Mutating an antibody Fv against ribosomal protein uL23

The target is large ribosomal subunit protein uL23 from Euteleostomi: GKGAPRRNKLDHYAIIKFPLTTESAMKKIEDNNTLVFIVDVKANKHQIKQAVKKLYDIDVAKVNTLIRPDGEKKAYVRLAPDYDALDVANKIGII

The starting Fv, with each chain numbered sequentially and its residues prefixed H: or L: (target residues carry no prefix), is: VH: QVQLVQSGAEVKKPGASVKVSCKASGYTFTKYNMNWVRQATGQGLEWMGWMSGYSGATGYAQKFQGRVTMTRNTSISTAYMELSSLRSEDTAVYYCARETVTDSDGGVSVGFVWGQGTTVTVSS VL: QSVLTQPPSVSAAPGQKVTISCSGSSSDEFFAAIYWYQQLPGTAPKLLIYSDSSRASGIPDRFSGSKSGTSATLGITGLQTGDEADYYCGTLVLKGTMRWVFGGGTKLTVL

This is the structural model for those sequences.
């Protein structure tokens, strides 16, 4: 057969670029149990979910994404009900 | 225009403390995190810690835990960094640095806007 | 010890191209986006590149950035004597309590 398939170039370590700490992101933490990140534009929702679970050892209920006008991908990561986004944010130092 | 203006140079003896101020202008002070970074002569940049613009909570680099205190006075848009139990290796330029975003509503972090630096010399 | 490793110095002639590398020291660290700063002698650092490859406002396109895994590269083409400076990479380490880290810096000499 042809050569071996290329390994996935999108490393788990490269998916999350940084957490947002803006006022609107903080409201998502408080009101919607949701952490907000800027992520690699090539990352899909499953990759984002797995990266966040691995990074913070938490369960994720849902990931929604959008592409901003500047070309960056924003991810809204809602935590499972047994995890409190405010507690997680405080523990990791983004509030 | 965003500006961070720091207090003047300090000369201290070992064992003393120093408190550096950083007066911010040109933006809403509490919307952005403030960081402190130092640089010894001929050396690289060393992150010391930060304070959340939203909550005022602090996070310190492990190396400085127990010796550094970061505070602020929001009524005069001024951040402070105090370093205690000074040693000769604390001789450095100390910078305040505001995290910048492309959009105040949730934009991309673009790194730091830096103050002019404050030289602290620790000598006997 | 720096989590990010840079060569201590690089040099090239005016008009030439140079690259400056920035490598993570541990694969167990979650490195966020890479940022590049220029520090001219006697001045505070200035942002060049954010989010791995985006140029800061006012930075000419002869400055470029790229990242692959935990390794990043700053490229400078059309070197000018005014580019002589120290260059630092930086990132936000996400694992554990979040913290900023910087590389050790690279002195660029334009011959």
């Amino acid at each position: 057969g042809k050569g071996a398939p290329r390994r996935n170039k999108l490393d788990h370590y490269a998916i999350i670029k940084f957490p947002l700490t803006t006022e609107s992101a903080m409201k998502k933490i408080e009101d919607n149990n949701t952490l907000v990140f800027i992520v690699d534009v090539k990352a899909n929702k499953h990759q984002i979910k797995q990266a966040v679970k691995k990074l913070y050892d938490i369960d994720v209920a849902k990931v929604n994404t959008l592409i901003r006008p500047d070309g960056e991908k924003k991810a809204y990561v809602r935590l499972a009900p047994d995890y409190d986004a405010l507690d997680v944010a405080n523990k990791i130092g983004i509030i | 225009q965003v500006q961070l203006v720091q207090s003047g140079a300090e000369v201290k003896k070992p064992g003393a403390s120093v408190k550096v101020s950083c007066k911010a202008s040109g933006y809403t002070f509490t919307k952005y995190n403030m960081n402190w970074v130092r640089q010894a002569t001929g050396q690289g940049l060393e992150w010391m810690g930060w304070m959340s613009g939203y909550s005022g909570a602090t996070g310190y680099a492990q190396k400085f835990q127990g010796r550094v205190t970061m505070t602020r006075n929001t009524s005069i848009s001024t951040a402070y960094m105090e370093l205690s139990s000074l040693r000769s290796e604390d001789t450095a330029v100390y910078y305040c640095a505001r995290e910048t975003v492309t959009d105040s509503d949730g934009g991309v972090s673009v790194g730091f806007v830096w103050g002019q630096g404050t030289t602290v010399t620790v000598s006997s | 010890q720096s989590v990010l490793t840079q060569p201590p110095s690089v040099s090239a002639a005016p008009g030439q191209k140079v690259t400056i590398s920035c490598s993570g020291s541990s694969s167990d660290e979650f490195f966020a986006a890479i940022y590049w700063y220029q520090q001219l002698p006697g001045t505070a650092p200035k942002l060049l590149i954010y989010s791995d490859s985006s140029r800061a406002s006012g930075i000419p396109d002869r400055f470029s950035g790229s990242k692959s895994g935990t390794s990043a590269t700053l490229g400078i083409t059309g070197l000018q004597t005014g580019d002589e400076a120290d260059y630092y990479c930086g990132t936000l380490v996400l694992k554990g309590t979040m913290r900023w880290v910087f590389g050790g810096g690279t002195k660029l000499t334009v011959l």

All structures and outcomes here are computed predictions of the interface, not measurements.

1. The first round pairs L:Phe30Trp with L:Ala32Gly, and predicted affinity improves over the starting design. In CDR-L1, the phenylalanine rests only on Tyr13, whereas the larger indole also reaches His12, Ala51, Lys54 and Leu55. The glycine gives up alanine's packing against Lys17. The wider aromatic contact probably helps, though the two effects cannot be separated. Both mutations are kept.

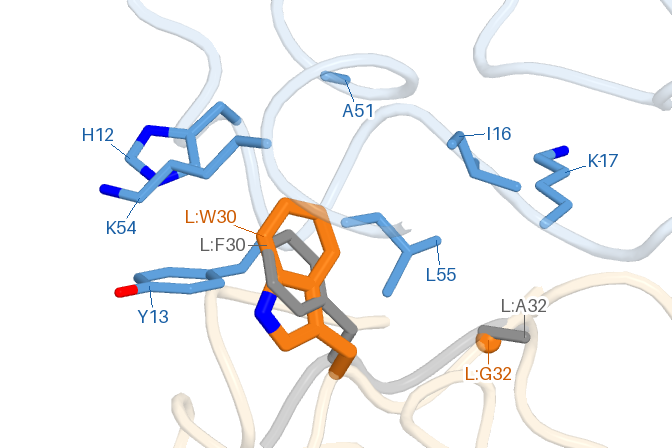
L:Phe30Trp and L:Ala32Gly near Tyr13, Lys17, Lys54 and Leu55, with old side chains gray, new ones orange and target residues blue. Throughout, dashed lines are the polar contacts of just the one model drawn; the text goes by what most predictions agree on, which may be fewer bonds.

2. With H:Trp50Leu and L:Leu94Tyr introduced, predicted affinity falls far below the best design so far. Beforehand, H:Trp50 in CDR-H2 lies against Ile94, and L:Leu94 in CDR-L3 against Ile16 and Leu55. The variant cannot be placed reliably, so I can only suspect that shrinking one side chain and enlarging the other spoils these hydrophobic fits.

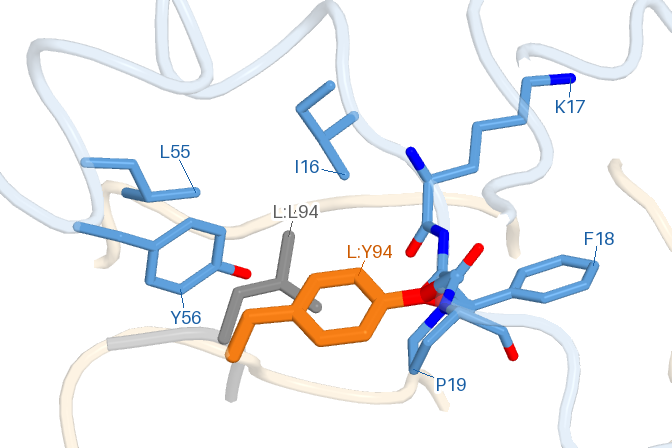
L:Leu94Tyr beside Ile16, Pro19, Leu55 and Tyr56.

3. The L:Trp30Glu and L:Met98Pro variant is predicted to bind far worse than the best design so far. Its pose is uncertain, but the chemistry suggests two causes. Glutamate puts a charge where the indole covered a partly nonpolar patch. Proline constrains CDR-L3 and removes an amide hydrogen where L:Met98 made a main-chain hydrogen bond with Ile92.

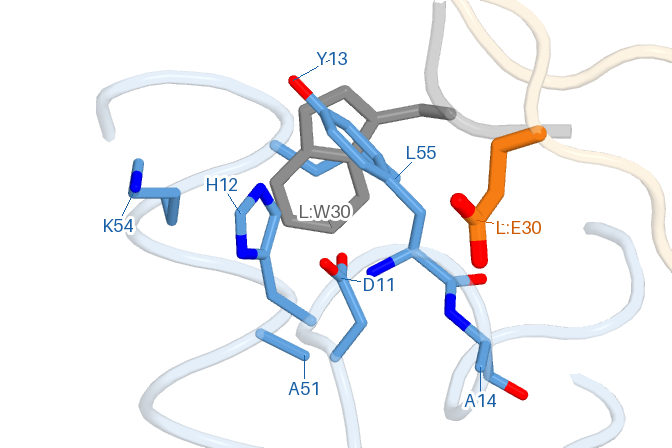
L:Trp30Glu among His12, Tyr13, Ala51, Lys54 and Leu55.

4. Combining L:Tyr50Met, L:Leu94Phe and L:Lys95Phe gives a large predicted loss of affinity against the best design so far. Framework residue L:Tyr50 only grazed Glu72, as L:Lys95 did Leu55, while L:Leu94 sat against Ile16 and Leu55. No dependable pose emerges. An aromatic ring at L:94 again accompanies a loss, which may mean that space there is limited.

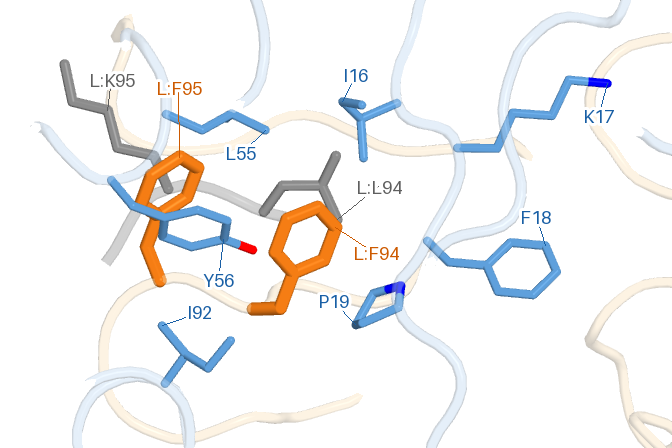
L:Leu94Phe and L:Lys95Phe near Ile16, Pro19, Leu55 and Tyr56.

5. For H:Thr100Asn, L:Trp30Phe and L:Met98Leu, predicted affinity improves over the best design so far. L:Leu98 preserves methionine's contacts with Pro19, Ile92 and Ile94, including the main-chain bond. The restored L:Phe30 covers only Lys54 and Leu55, neither residue at H:100 in CDR-H3 steadily meets the target, and H:Thr102 loses a hydrogen bond to Arg68. The contacts do not explain the gain. All three are carried forward, alongside L:Gly32.

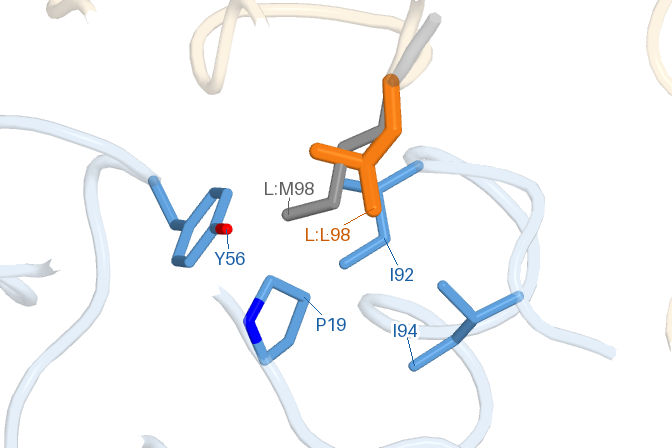
L:Met98Leu with Pro19, Tyr56, Ile92 and Ile94.

6. Once L:Leu92Lys and L:Thr97Ala are introduced, computed affinity drops steeply from the best design so far. Both CDR-L3 residues made only glancing contact, L:Leu92 with Phe18 and Pro19, and L:Thr97 with Lys91 and Ile92. The variant has no trustworthy pose, but a charge beside nonpolar Phe18 and Pro19 seems the likelier problem.

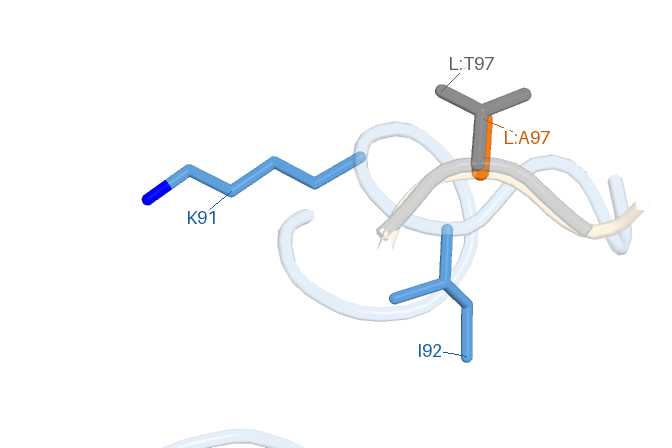
L:Thr97Ala next to Lys91 and Ile92.

7. The H:Ser109Arg and L:Gly32Asn variant performs far worse in prediction than the best design so far. The CDR-H3 arginine keeps serine's contact with Phe18 and adds hydrogen bonds to Thr21 and the Pro19 backbone, while the asparagine settles against Lys17. However, L:Ala33 loses its main-chain bond with Lys17, and L:Phe30 leaves Lys54 and Leu55. The new contacts apparently do not repay the disturbance to CDR-L1.

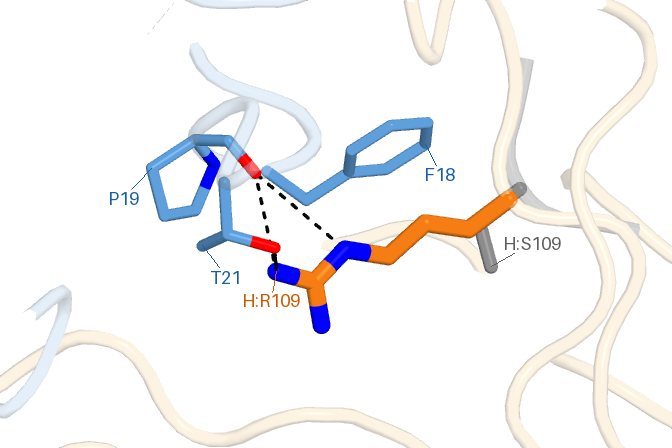
H:Ser109Arg with Phe18, Pro19 and Thr21.

8. Together, L:Ala33Trp, L:Tyr35Val and L:Gly96Leu bring a large loss in modelled affinity relative to the best design so far. The CDR-L1 tryptophan retains alanine's hold on Lys17 and extends to Phe18, Ile38 and Glu72. L:Val35 loses tyrosine's faint contact with Phe18, and L:96 still only brushes Ile92. Meanwhile L:Ser51 loses its hydrogen bonds to Lys17 and Glu72, and H:Ser109 comes off Phe18, perhaps because the indole crowds them out.

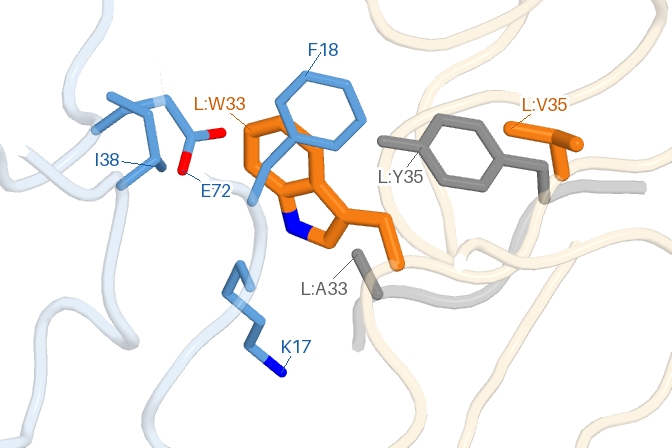
L:Ala33Trp and L:Tyr35Val near Lys17, Phe18, Ile38 and Glu72.

9. For H:Gly106Ser, H:Gly107Leu and L:Leu94Thr, predicted affinity is greatly diminished versus the best design so far. The two CDR-H3 glycines skimmed the surface around Leu20, and the new complex is too uncertain to read. Side chains may restrict that loop, and the short, polar threonine may cover Ile16 and Leu55 poorly.

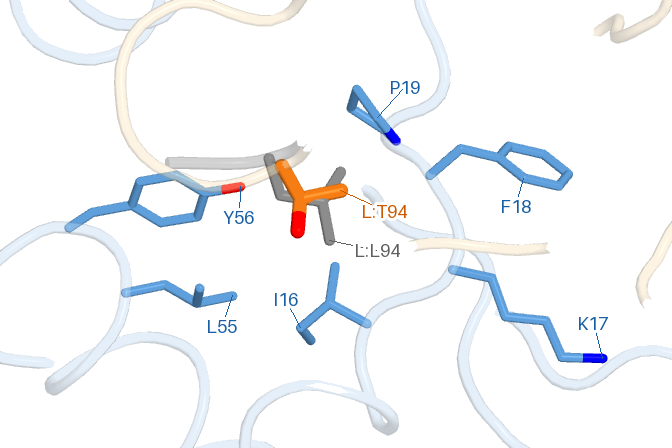
L:Leu94Thr beside Ile16, Pro19, Leu55 and Tyr56.

10. With H:Tyr54Lys and L:Gly32Tyr in place, expected affinity falls far below the best design so far. H:Tyr54 in CDR-H2 lay against Glu23 and Met26, and L:Gly32 lightly touched Ile16 and Lys17. Without a reliable pose, both the loss of the first ring and crowding by the second remain plausible causes.

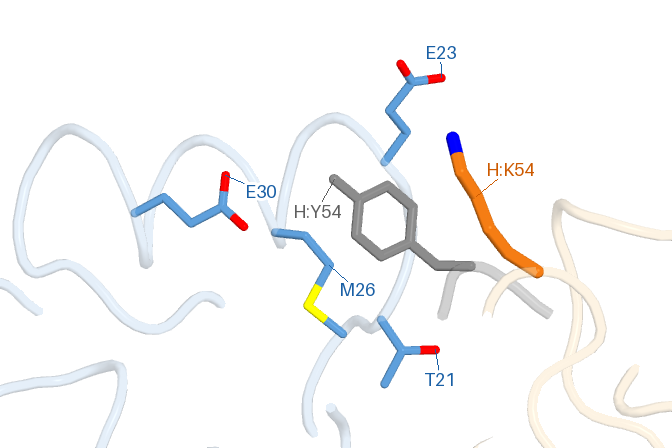
H:Tyr54Lys, laid onto the earlier design's pose, near Thr21, Glu23, Met26 and Glu30.

11. The H:Gly106Leu, L:Lys95Arg and L:Thr97Ala variant is predicted to bind about as well as the best design so far, and is not kept. H:106 trades marginal contact with Leu20 and Thr22 for Pro69, the arginine loosens lysine's contact with Leu55, and L:Ala97 still skims Lys91 and Ile92. These positions look peripheral, which points further to L:Leu92Lys as the trouble in round 6.

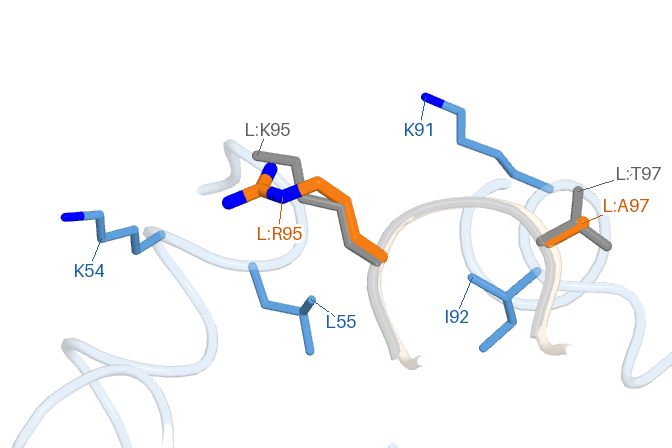
L:Lys95Arg and L:Thr97Ala with Lys54, Leu55, Lys91 and Ile92.

12. Combining H:Ser52Met, H:Val108Met and L:Gly32Ser yields a predicted affinity gain over the best design so far. In CDR-H2, H:Met52 lies against Thr21 and Ile94, where serine hardly reached Ile94. In CDR-H3, H:Met108 adds Lys17 and Ile38 to valine's Phe18 and Glu72, and L:Ser32 also meets Lys17. New hydrogen bonds join H:Ser55 to the Ile94 backbone and the H:Gly106 backbone to Arg68. The flexible methionines plausibly fill spare room, although no mutation is tested alone. All three are kept.

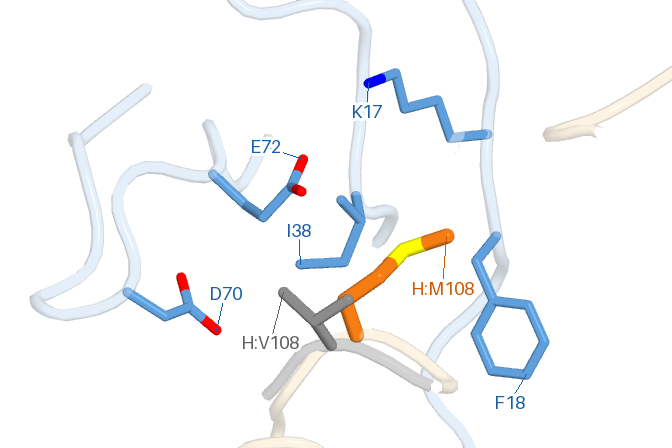
H:Val108Met among Lys17, Phe18, Ile38 and Glu72.

13. For H:Asn33Gln, H:Gly107Asp and L:Gly96Leu, computed affinity is sharply diminished versus the best design so far. No convincing pose is found. The longer glutamine may break the CDR-H1 hydrogen bond to Thr21, and the aspartate may strain CDR-H3 or repel nearby Asp70. L:Gly96 was barely in contact, though its leucine also featured in the loss of round 8.

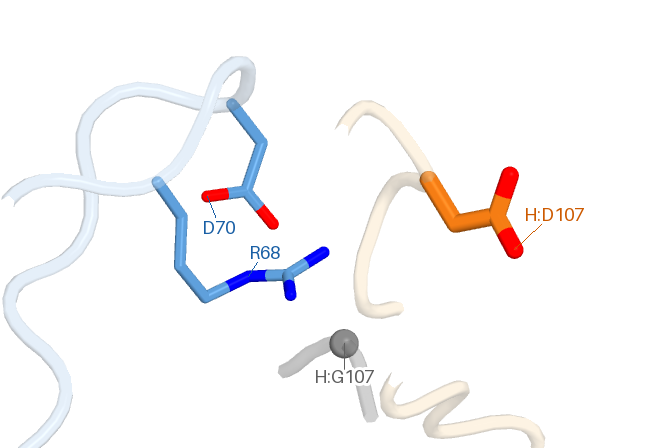
H:Gly107Asp, laid onto the earlier design's pose, beside Arg68 and Asp70.

14. With H:Met52Phe, H:Asp103Lys and H:Met108Leu introduced, predicted affinity falls a long way from the best design so far. H:Phe52 keeps methionine's contacts and adds Gly93. The charge reversal in CDR-H3 swaps a salt bridge with Arg68 for one with Asp70, while H:Thr102 moves its hydrogen bond from Asp70 to Glu72. H:Leu108 no longer covers Phe18 or Glu72, and H:Ser55 releases Ile94 and Ile95. Any of these losses could contribute.

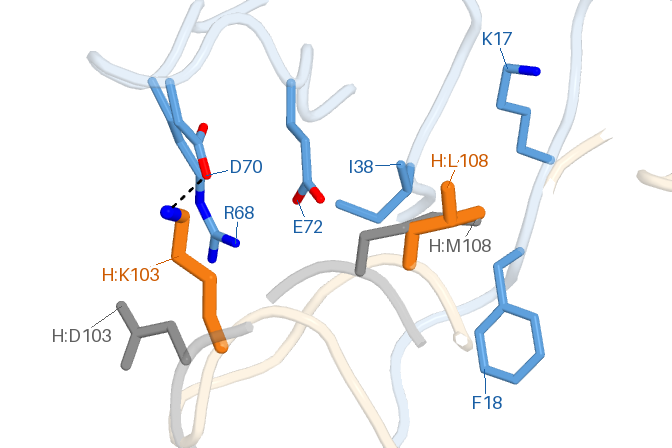
H:Met108Leu and H:Asp103Lys with Phe18, Ile38, Arg68, Asp70 and Glu72.

15. The H:Asn100Pro, L:Phe30Gly and L:Leu98Ile variant is predicted to bind worse than the best design so far. The isoleucine keeps Pro19 and the main-chain bond with Ile92 but loses Ile94. L:30 makes only slight contact before and after, and H:100 nothing steady. The pose shifts, with H:Ser55 and H:Thr102 losing their hydrogen bonds, so altered loop shape may matter as much as isoleucine's branching.

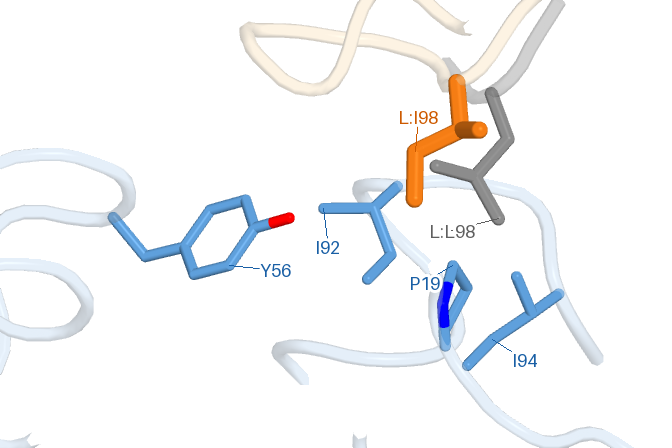
L:Leu98Ile with Pro19, Tyr56, Ile92 and Ile94.

16. Pairing H:Tyr54Lys with L:Asp28His produces a large predicted loss of affinity against the best design so far. The lysine stays on Glu23 and Met26 and forms a salt bridge with Glu23, and L:Asp52 gains another with Lys17. In CDR-L1, L:His28 loses a faint contact with Tyr13, while H:Ser55 leaves Ile95 and H:Thr102 leaves Asp70. Salt bridges carry a desolvation cost, and these probably return too little to offset the losses.

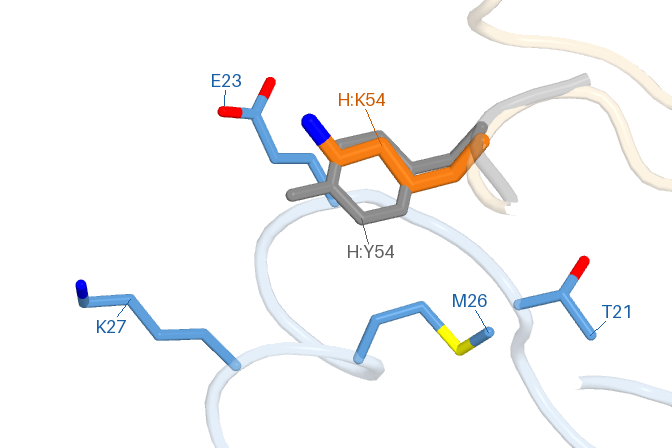
H:Tyr54Lys near Thr21, Glu23, Met26 and Lys27.

The best design overall comes from round 12 and differs from the start by H:Ser52Met, H:Thr100Asn, H:Val108Met, L:Ala32Ser and L:Met98Leu. Its interface is modelled with confidence, and it is predicted to bind far better than the starting Fv. Its sequence is: VH: QVQLVQSGAEVKKPGASVKVSCKASGYTFTKYNMNWVRQATGQGLEWMGWMMGYSGATGYAQKFQGRVTMTRNTSISTAYMELSSLRSEDTAVYYCARENVTDSDGGMSVGFVWGQGTTVTVSS VL: QSVLTQPPSVSAAPGQKVTISCSGSSSDEFFSAIYWYQQLPGTAPKLLIYSDSSRASGIPDRFSGSKSGTSATLGITGLQTGDEADYYCGTLVLKGTLRWVFGGGTKLTVL

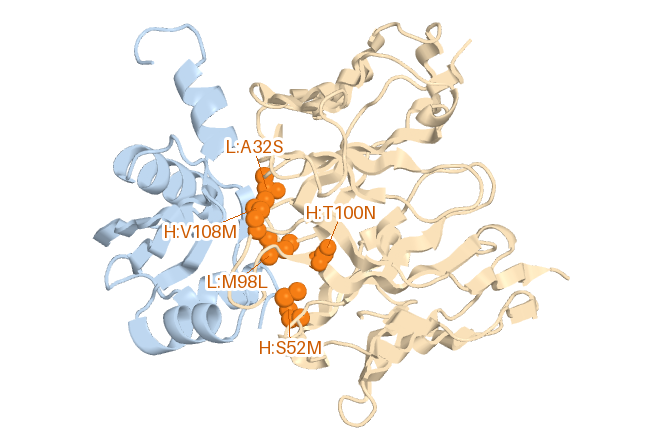
The final complex, with the target pale blue, the binder pale orange and side chains that differ from the start as orange spheres.

The predictions favor a binder that covers this target's nonpolar surface with well-fitted aliphatic side chains. That means methionine at H:108 over Phe18 and Ile38, methionine at H:52 against Thr21 and Ile94, and leucines at L:92, L:94 and L:98 around Pro19. They also favor tyrosine at H:54, an aromatic ring at L:30, and small residues at L:32 and L:33 beside Lys17.

The polar contacts to preserve are the main-chain bonds from L:33 to Lys17 and L:98 to Ile92, the H:Asp103 salt bridge with Arg68, and the hydrogen bonds of H:Asn33, H:Ser55, H:Thr102 and L:Ser51. The predictions disfavor aromatics or threonine at L:94, lysine at L:92 or H:54, proline at L:98, and replacing H:Gly107. Since every round changes several residues, these preferences remain inferences. Across the run, added contacts tend to improve predicted affinity only when the existing hydrogen bonds survive.